# Side-chain requirements of a minibinder against the TBC1D24 TBC domain

A helical surface that mixes hydrophobic and charged side chains poses a double problem: a binder must cover the nonpolar groups while leaving nearby charges either solvated or paired. The site studied here, on the Rab-GAP TBC domain of human TBC1 domain family member 24 (TBC1D24), was of this kind.

Target sequence: SHALRGKVYQRLIRDIPCRTVTPDASVYSDIVGKIVGKHSSSCLPLPEFVDNTQVPSYCLNARGEGAVRKILLCLANQFPDISFCPALPAVVALLLHYSIDEAECFEKACRILACNDPGRRLIDQSFLAFESSCMTFGDLVNKYCQAAHKLMVAVSEDVLQVYADWQRWLFGELPLCYFARVFDVFLVEGYKVLYRVALAILKFFHKVRAGQPLES

Starting 80-residue minibinder: MKFTKEDINEMKEFNKELYKDESDDEDDEYLNEPFTKEELEEFNKEYEDEDPFLYIIVFATYLGSKKGKKLKKIYRELES

Structure prediction before any mutation:
């Protein structure tokens, strides 16, 4: 259920190993006042590191979008080394949906961004990391779904962009309930689940997309 | 459409590749823990009438790792 998922996220995110102390919910109001207090939330700019990625459509009202924008600006202040993170608006929007308020959402996002687990990367924060993740996905598709790889490469001049579109789709274009399912496991396994979900969609959706019965 | 043992085996092959670099952790052994026949039957019954995208996504997330079973335990524990 919705409330249960919120409790699960709270527990999973609390257990994230972080190298540094991250802000908790109690300091959010002070950070907001320092960084954003002169603007209404509905007209706030997005940080440059989201690379024109918009707040996902499943944050449908202006109040929710404003909250996401506010939190993103506070995160930019707390993590000045983030240079490229188009996934962050979708992550913050999902966390807000399962948080009691903006302060809790901010705290959770900080812990995700500060994750220091080498076996579980939670979110790329530079273009080089993003590019590496996209190329890794392309290599996996070429190895395990080669026909799909060849088709996608044949219709595009830019292999990186083909696979970047898949990651942006997973983080911003899926309906909330689908993304929440992916995110449950993402908090535990990191990027590996993104690759696994995307590969499964390529492999199995093709078998059912036309409504054709499967040959025995 | 229902997911089968063959589909599980394909996902196991993906998982072996995905988790290869974690061989210094004990997680490698748990990646061989299968989706049991009973779990697969229960899963197919629960989701086979759902949107195909959701069905595939939940299948892929459940088969990923021992950590997927740990996540299910956490849900059950907190549901009380």
């Amino acid at each position: 259920s919705h409330a249960l998922r919120g409790k699960v996220y709270q527990r999973l995110i609390r257990d994230i190993p972080c190298r540094t102390v991250t802000p908790d919910a109690s300091v959010y109001s002070d950070i907001v006042g320092k960084i954003v207090g002169k603007h209404s939330s509905s007209c706030l700019p997005l940080p440059e590191f989201v690379d024109n990625t918009q707040v996902p459509s499943y944050c449908l009202n202006a109040r929710g979008e404003g909250a996401v924008r506010k939190i993103l600006l506070c995160l930019a202040n707390q993590f000045p080394d983030i240079s490229f993170c188009p996934a962050l608006p979708a992550v913050v929007a999902l966390l807000l949906h399962y948080s009691i308020d903006e302060a809790e959402c901010f705290e959770k996002a900080c812990r995700i961004l500060a994750c220091n687990d080498p076996g579980r990367r939670l979110i790329d924060q530079s273009f080089l990391a993003f590019e590496s993740s996209c190329m890794t996905f392309g290599d996996l598709v070429n190895k395990y779904c080669q026909a799909a790889h060849k088709l996608m490469v044949a219709v595009s001049e830019d292999v990186l962009q083909v696979y970047a579109d898949w990651q942006r789709w997973l983080f911003g274009e899926l309906p909330l309930c689908y993304f929440a399912r992916v995110f449950d496991v993402f908090l535990v396994e990191g990027y590996k689940v993104l690759y696994r979900v995307a590969l499964a969609i390529l492999k199995f959706f093709h078998k059912v997309r036309a409504g054709q019965p499967l040959e025995s | 459409m229902k997911f089968t043992k063959e589909d599980i085996n394909e996902m196991k092959e993906f998982n072996k590749e995905l988790y290869k670099d974690e061989s210094d952790d004990e997680d490698d052994e748990y990646l061989n823990e299968p989706f049991t026949k009973e779990e697969l039957e229960e899963f197919n019954k629960e989701y086979e009438d759902e949107d195909p995208f959701l069905y595939i996504i939940v299948f892929a997330t459940y088969l990923g790792s021992k950590k997927g079973k740990k996540l299910k335990k956490i849900y059950r524990e907190l549901e009380s």

Each variant was built on the best design so far, termed the template, and compared with it. All structures, and all gains, losses and neutral effects, were computational estimates rather than measurements.

## L18E+D51L+L71K

In the starting binder, L18 in helix 1 lay against target L140, Y195 and R196, loop residue D51 hydrogen-bonded to target Y178, and L71 in helix 4 touched target D184 and V185. In predicted binding, the variant was severely impaired. It could not be placed reliably on the target, so no new contacts could be assigned. Charging the leucine sites and removing the hydrogen bond were plausible but inseparable causes.

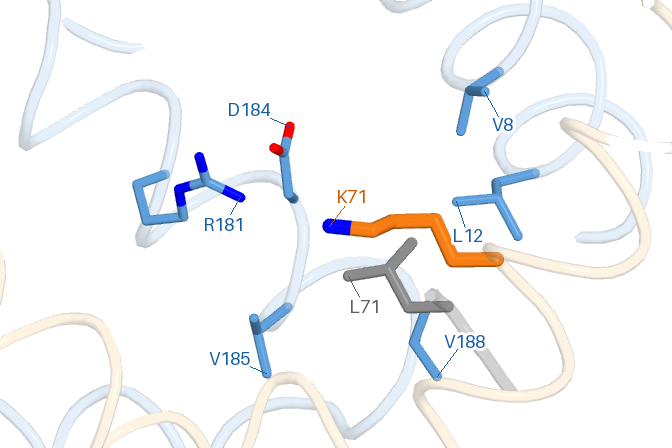
L71K with target V8, L12, R181, D184, V185 and V188; close-ups show the old side chain in gray, the new in orange and target residues in blue. Dashes in these pictures mark polar contacts in a single prediction; the text follows the consensus of the predictions, so the two can differ.

## Y47R

Binder Y47, in helix 2, hydrogen-bonded to target R181. Following Y47R, the binder was expected to bind less tightly. The arginine found no stable partner, suggesting that a useful bond had been exchanged for a like charge near target R181.

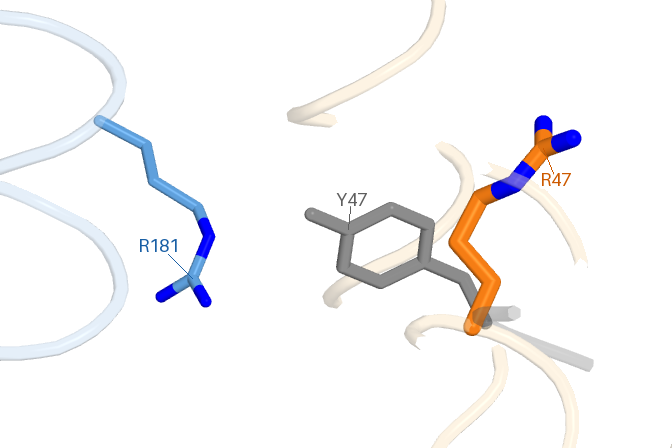
Y47R with target R181.

## T36S+Y75F

Binder loop residue T36 had no persistent contact, whereas Y75 in helix 4 rested on target L4, R5, V8 and D184, hydrogen-bonding to R5 and D184. Applied to the template, the pair was predicted to be neutral for binding. F75 kept the packing against target L4, V8 and D184 without the hydrogen bonds, so the hydroxyl appeared dispensable.

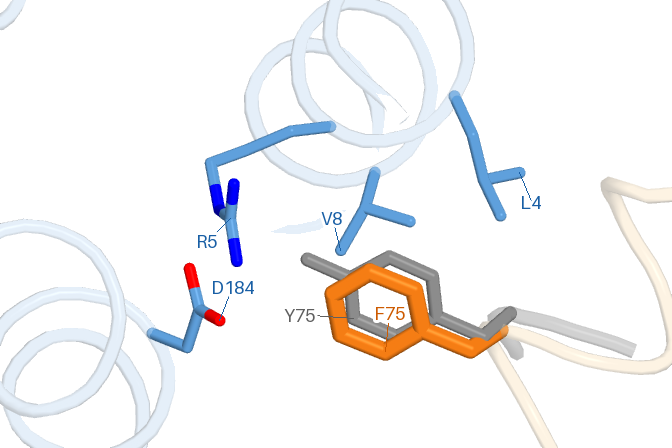
Y75F with target L4, R5, V8 and D184.

## N15M

Binder N15, in helix 1, only grazed target R196. Modelled binding of the N15M variant was essentially unchanged. Methionine settled against that arginine, but the added contact apparently offered little net benefit.

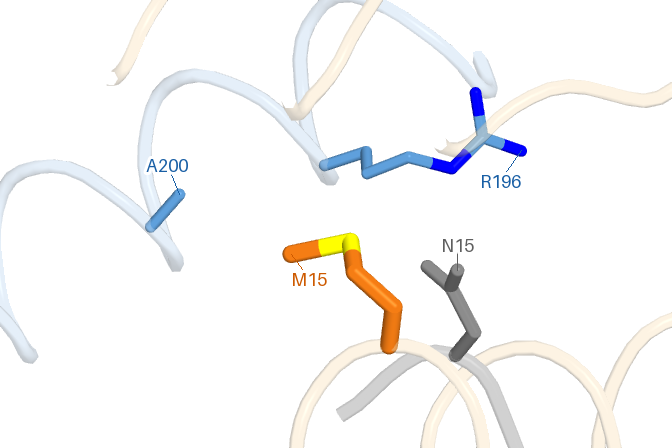
N15M with target R196 and A200, the old binder superimposed on the new pose.

## Y62W

Binder Y62, in helix 3, made marginal contact with target R181. Following Y62W, the binder was expected to bind about as tightly as the template. Tryptophan merely brushed target D184, so the larger ring probably buried little extra surface.

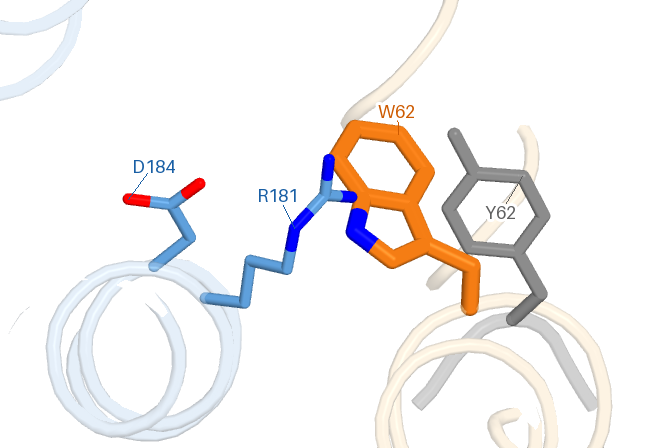
Y62W with target R181 and D184.

## F14M+T61L

Binder F14 in helix 1 contacted target Y144 and L199, and T61 in helix 3 contacted target V185. Together, the mutations were predicted to be neutral for binding. Both kept their partners, with M14 adding target K203 and L61 adding target R181 and V182. Neighbouring binder residues V58 and A60 lost packing, which may have offset these additions.

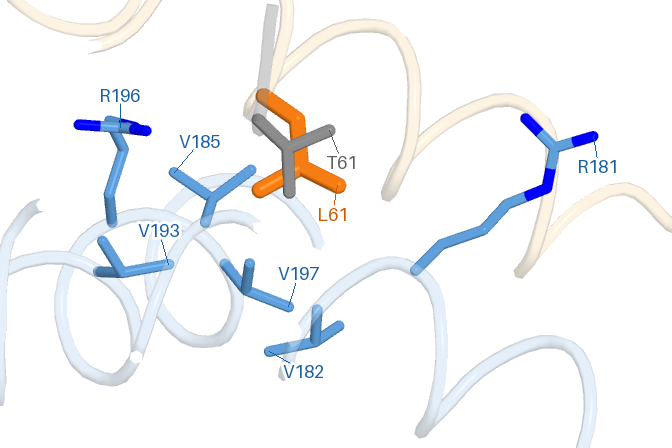
T61L with target R181, V182, V185, V193, R196 and V197.

## M11I+F59A

Binder M11 in helix 1 touched target R196, A200 and F204, the last also met by binder F59 in helix 3. In computed binding, the variant was about unchanged. I11 retained the methionine's partners, while A59 no longer reached the target. The ring thus seemed expendable, at least alongside I11.

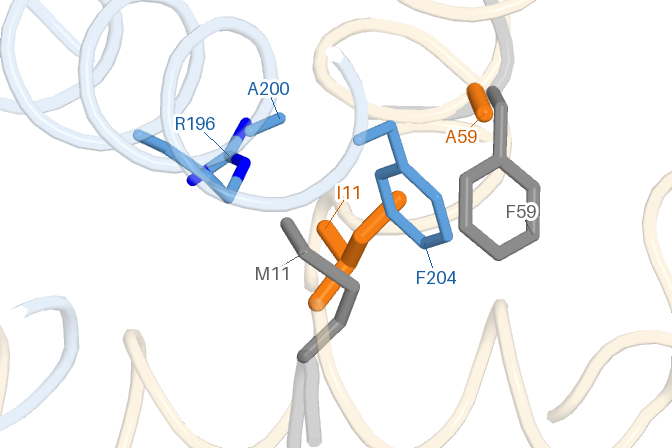
M11I+F59A with target R196, A200 and F204.

## E17F+D28N+V58A

Binder E17 in helix 1 formed a salt bridge with target K143 and touched target Y144. Binder V58 in helix 3 met target R181, and loop residue D28 had no steady partner. After these mutations, predicted affinity stayed near the template's. F17 lay against target L140, K143 and Y144, while A58 scarcely reached target R181. New nonpolar contact may have balanced the losses.

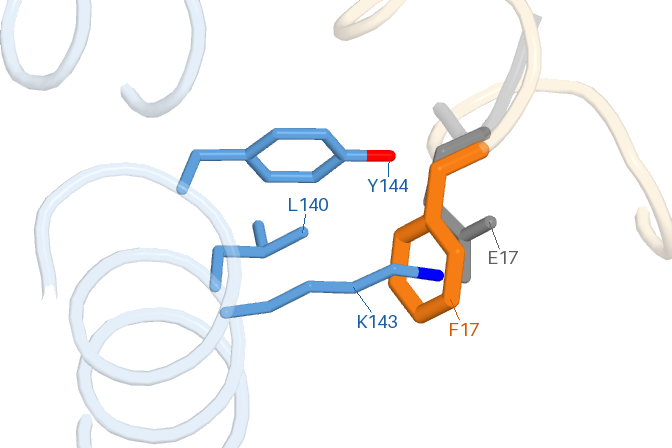
E17F with target L140, K143 and Y144.

## D7I

Binder D7, in helix 1, touched target F204 and paired with the charge of target K207. Applied to this binder, D7I was predicted to be neutral. Isoleucine kept the aromatic contact and gave up the salt bridge, which therefore appeared inessential.

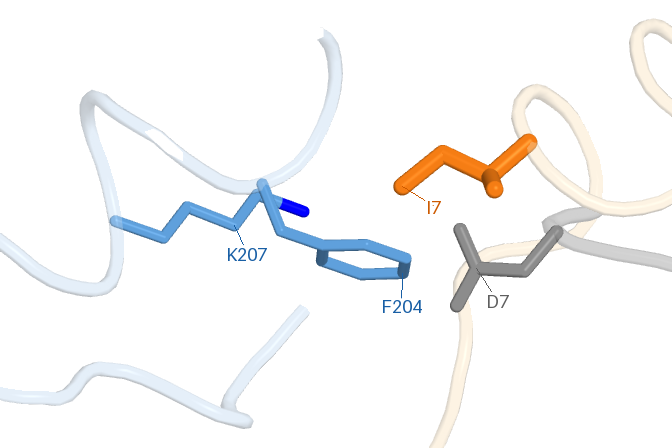
D7I with target F204 and K207.

## K5Q+E39D+F59A

Binder K5 in helix 1 and E39 in helix 2 made no lasting target contact, while F59 leaned on target F204. Predicted binding of this variant was impaired. None of the new residues engaged the target. Loss of the ring was a plausible cause, but F59A had been tolerated with M11I, so the accompanying mutations probably mattered.

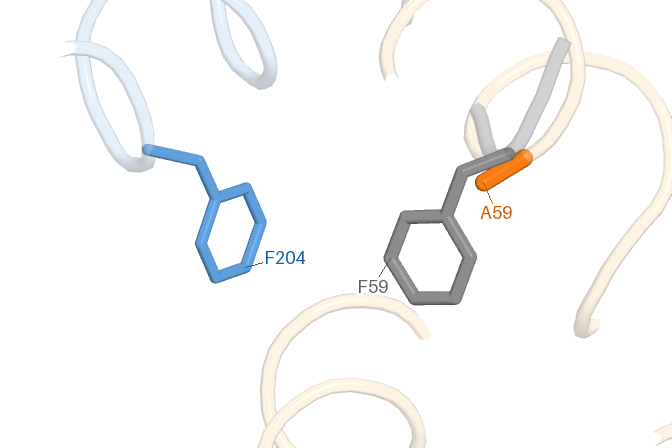
F59A with target F204.

## F14V

The template was still the starting design, with binder F14 against target Y144 and L199. Following F14V, the binder was expected to bind more tightly, and it became the template. Valine kept both partners, and the backbone of binder E13 gained a hydrogen bond to target Y144. That bond had also appeared in neutral variants, so the contacts did not clearly explain the gain.

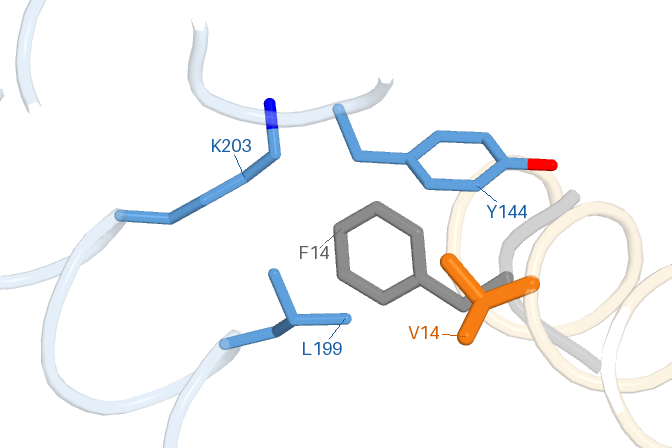
F14V with target Y144, L199 and K203.

## K5Q+V14F

This variant restored phenylalanine where binder V14 touched target Y144 and L199, and also replaced the non-contacting binder K5. The combination was predicted to be detrimental to binding. F14 additionally reached target L140 and R196, while Q5 remained unengaged. The result agreed with a preference for valine over phenylalanine, although K5Q, present in an earlier impaired variant, could have contributed.

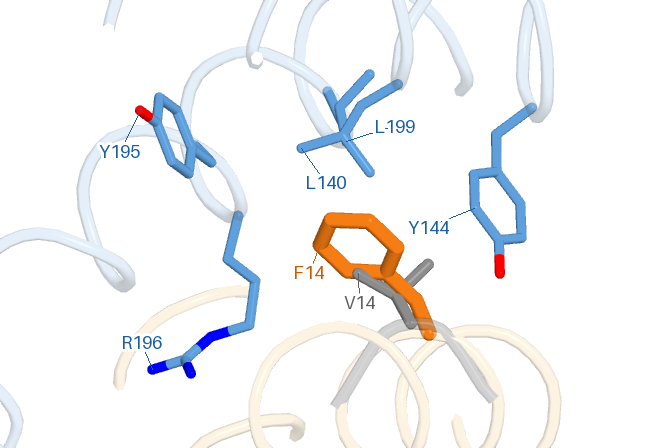
V14F with target L140, Y144, Y195, R196 and L199.

## F53L+T61A+Y75F

In binder helix 3, F53 contacted target Y178 and F205, and T61 contacted target V182, V185 and V193. Binder Y75 still hydrogen-bonded to target R5 and D184. In predicted binding, the variant was improved, and all three mutations were carried forward.

L53 fitted against target W169, Y178, I201 and F205, A61 made a backbone hydrogen bond to target R196, and F75 rested on target L4, V8 and D184. Branched leucine may have suited the aromatic cluster, and alanine may have let the helix approach more closely. The earlier neutrality of T36S+Y75F pointed towards helix 3, but no mutation was isolated.

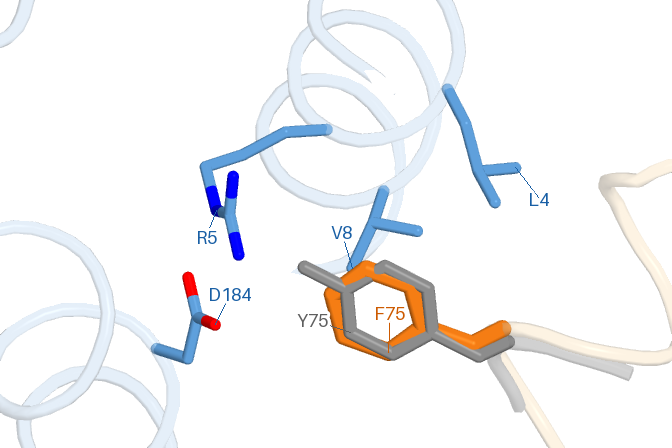
Y75F with target L4, R5, V8 and D184.

## E17Y

Binder E17 now touched target L140 and Y144 besides its salt bridge to target K143. Following E17Y, the binder was expected to bind about as tightly as the template. Tyrosine retained only target L140. As with phenylalanine, the tolerance suggested that this charge pair contributed little.

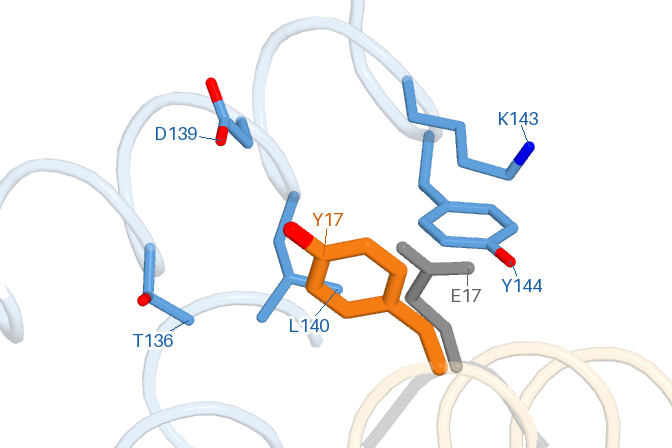
E17Y with target T136, D139, L140, K143 and Y144.

## V14W+Y55K

Binder V14 lay against target Y144 and L199, whereas Y55 in helix 3 had no stable target contact. Applied to the template, the pair was predicted to be beneficial for binding, and both were retained.

W14 spanned target Y144, R196, L199, A200, K203 and F204, while K55 stayed unengaged. The broad indole probably covered both hydrophobic side chains and the aliphatic stems of the basic ones, although a contribution from Y55K could not be excluded. Size alone did not explain this position, since valine had also surpassed phenylalanine.

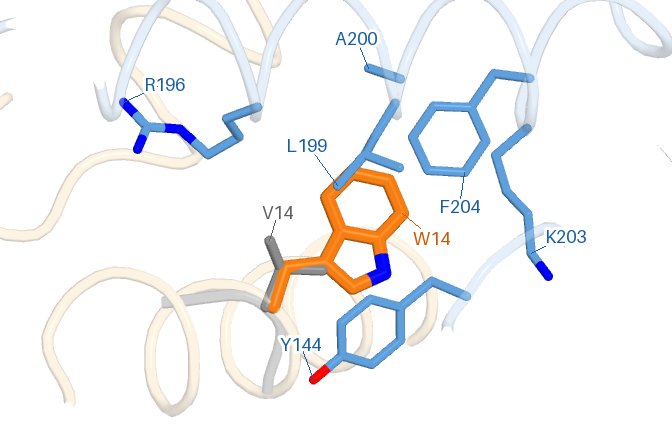
V14W with target Y144, R196, L199, A200, K203 and F204.

## N15K+P52L+L78V

Binder N15 now hydrogen-bonded to target R196, P52 at the start of helix 3 touched target V208, and L78 in helix 4 met target K7, V8 and R11. Modelled binding of the variant was greatly impaired. K15 lost its partner, L52 contacted target V208 and L214, and V78 exchanged target R11 for L4. Binder W14 also lost target F204. Repulsion between the lysine and target R196 was a plausible cause, as was removal of a helix-initiating proline, but the effects could not be separated.

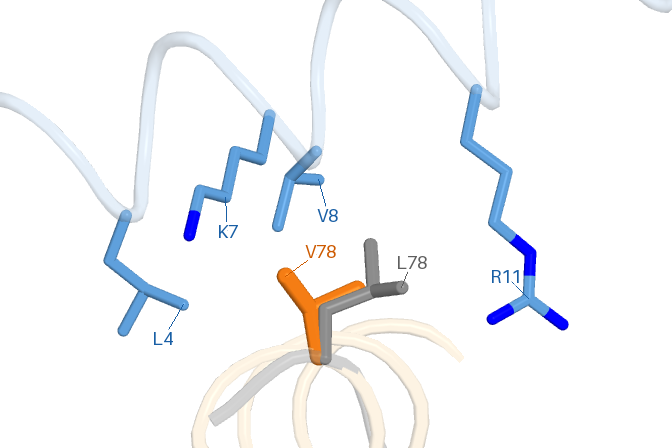
L78V with target L4, K7, V8 and R11.

## F14W+F53L+Y55K+T61A+Y75F

The best design was the V14W+Y55K variant, which carried these accumulated mutations and was predicted to bind far better than the starting binder, with a confidently modelled interface.

Final sequence: MKFTKEDINEMKEWNKELYKDESDDEDDEYLNEPFTKEELEEFNKEYEDEDPLLKIIVFAAYLGSKKGKKLKKIFRELES

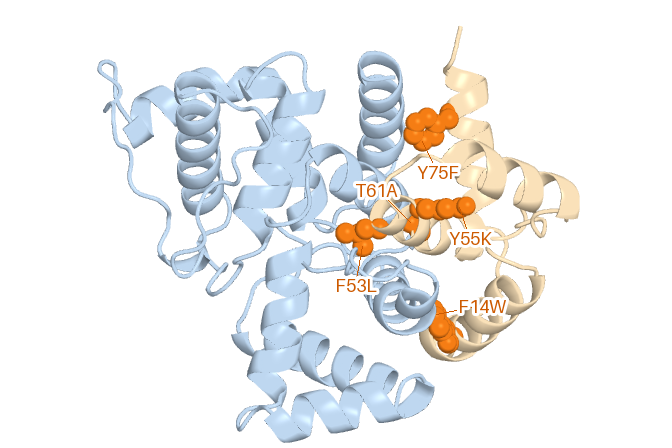
The final complex, with the target in pale blue, the binder in pale orange and side chains that differ from the start as orange spheres.

The predictions favored a largely hydrophobic interface carried by binder helices 1, 3 and 4. In helix 1, the best combination placed tryptophan at position 14, across target Y144, L199 and F204, with leucine retained at 18. In helix 3, it placed leucine at 53 beside target W169 and Y178, kept the isoleucines at 56 and 57, and had alanines at 60 and 61 whose backbones bonded to target R196. In helix 4, leucines at 71 and 78 flanked an aromatic ring at 75 that needed no hydroxyl.

Among polar contacts, the predictions favored keeping tyrosine at binder position 47 opposite target R181, whereas the salt bridges from positions 7 and 17 were replaceable. They argued against arginine at 47 and phenylalanine at 14 and, on the weaker evidence of combined mutations, against lysine at 15 or charges at 18 and 71. Additional contacts alone did not ensure better predicted binding; shape and compatibility with neighbouring target charges appeared to matter more.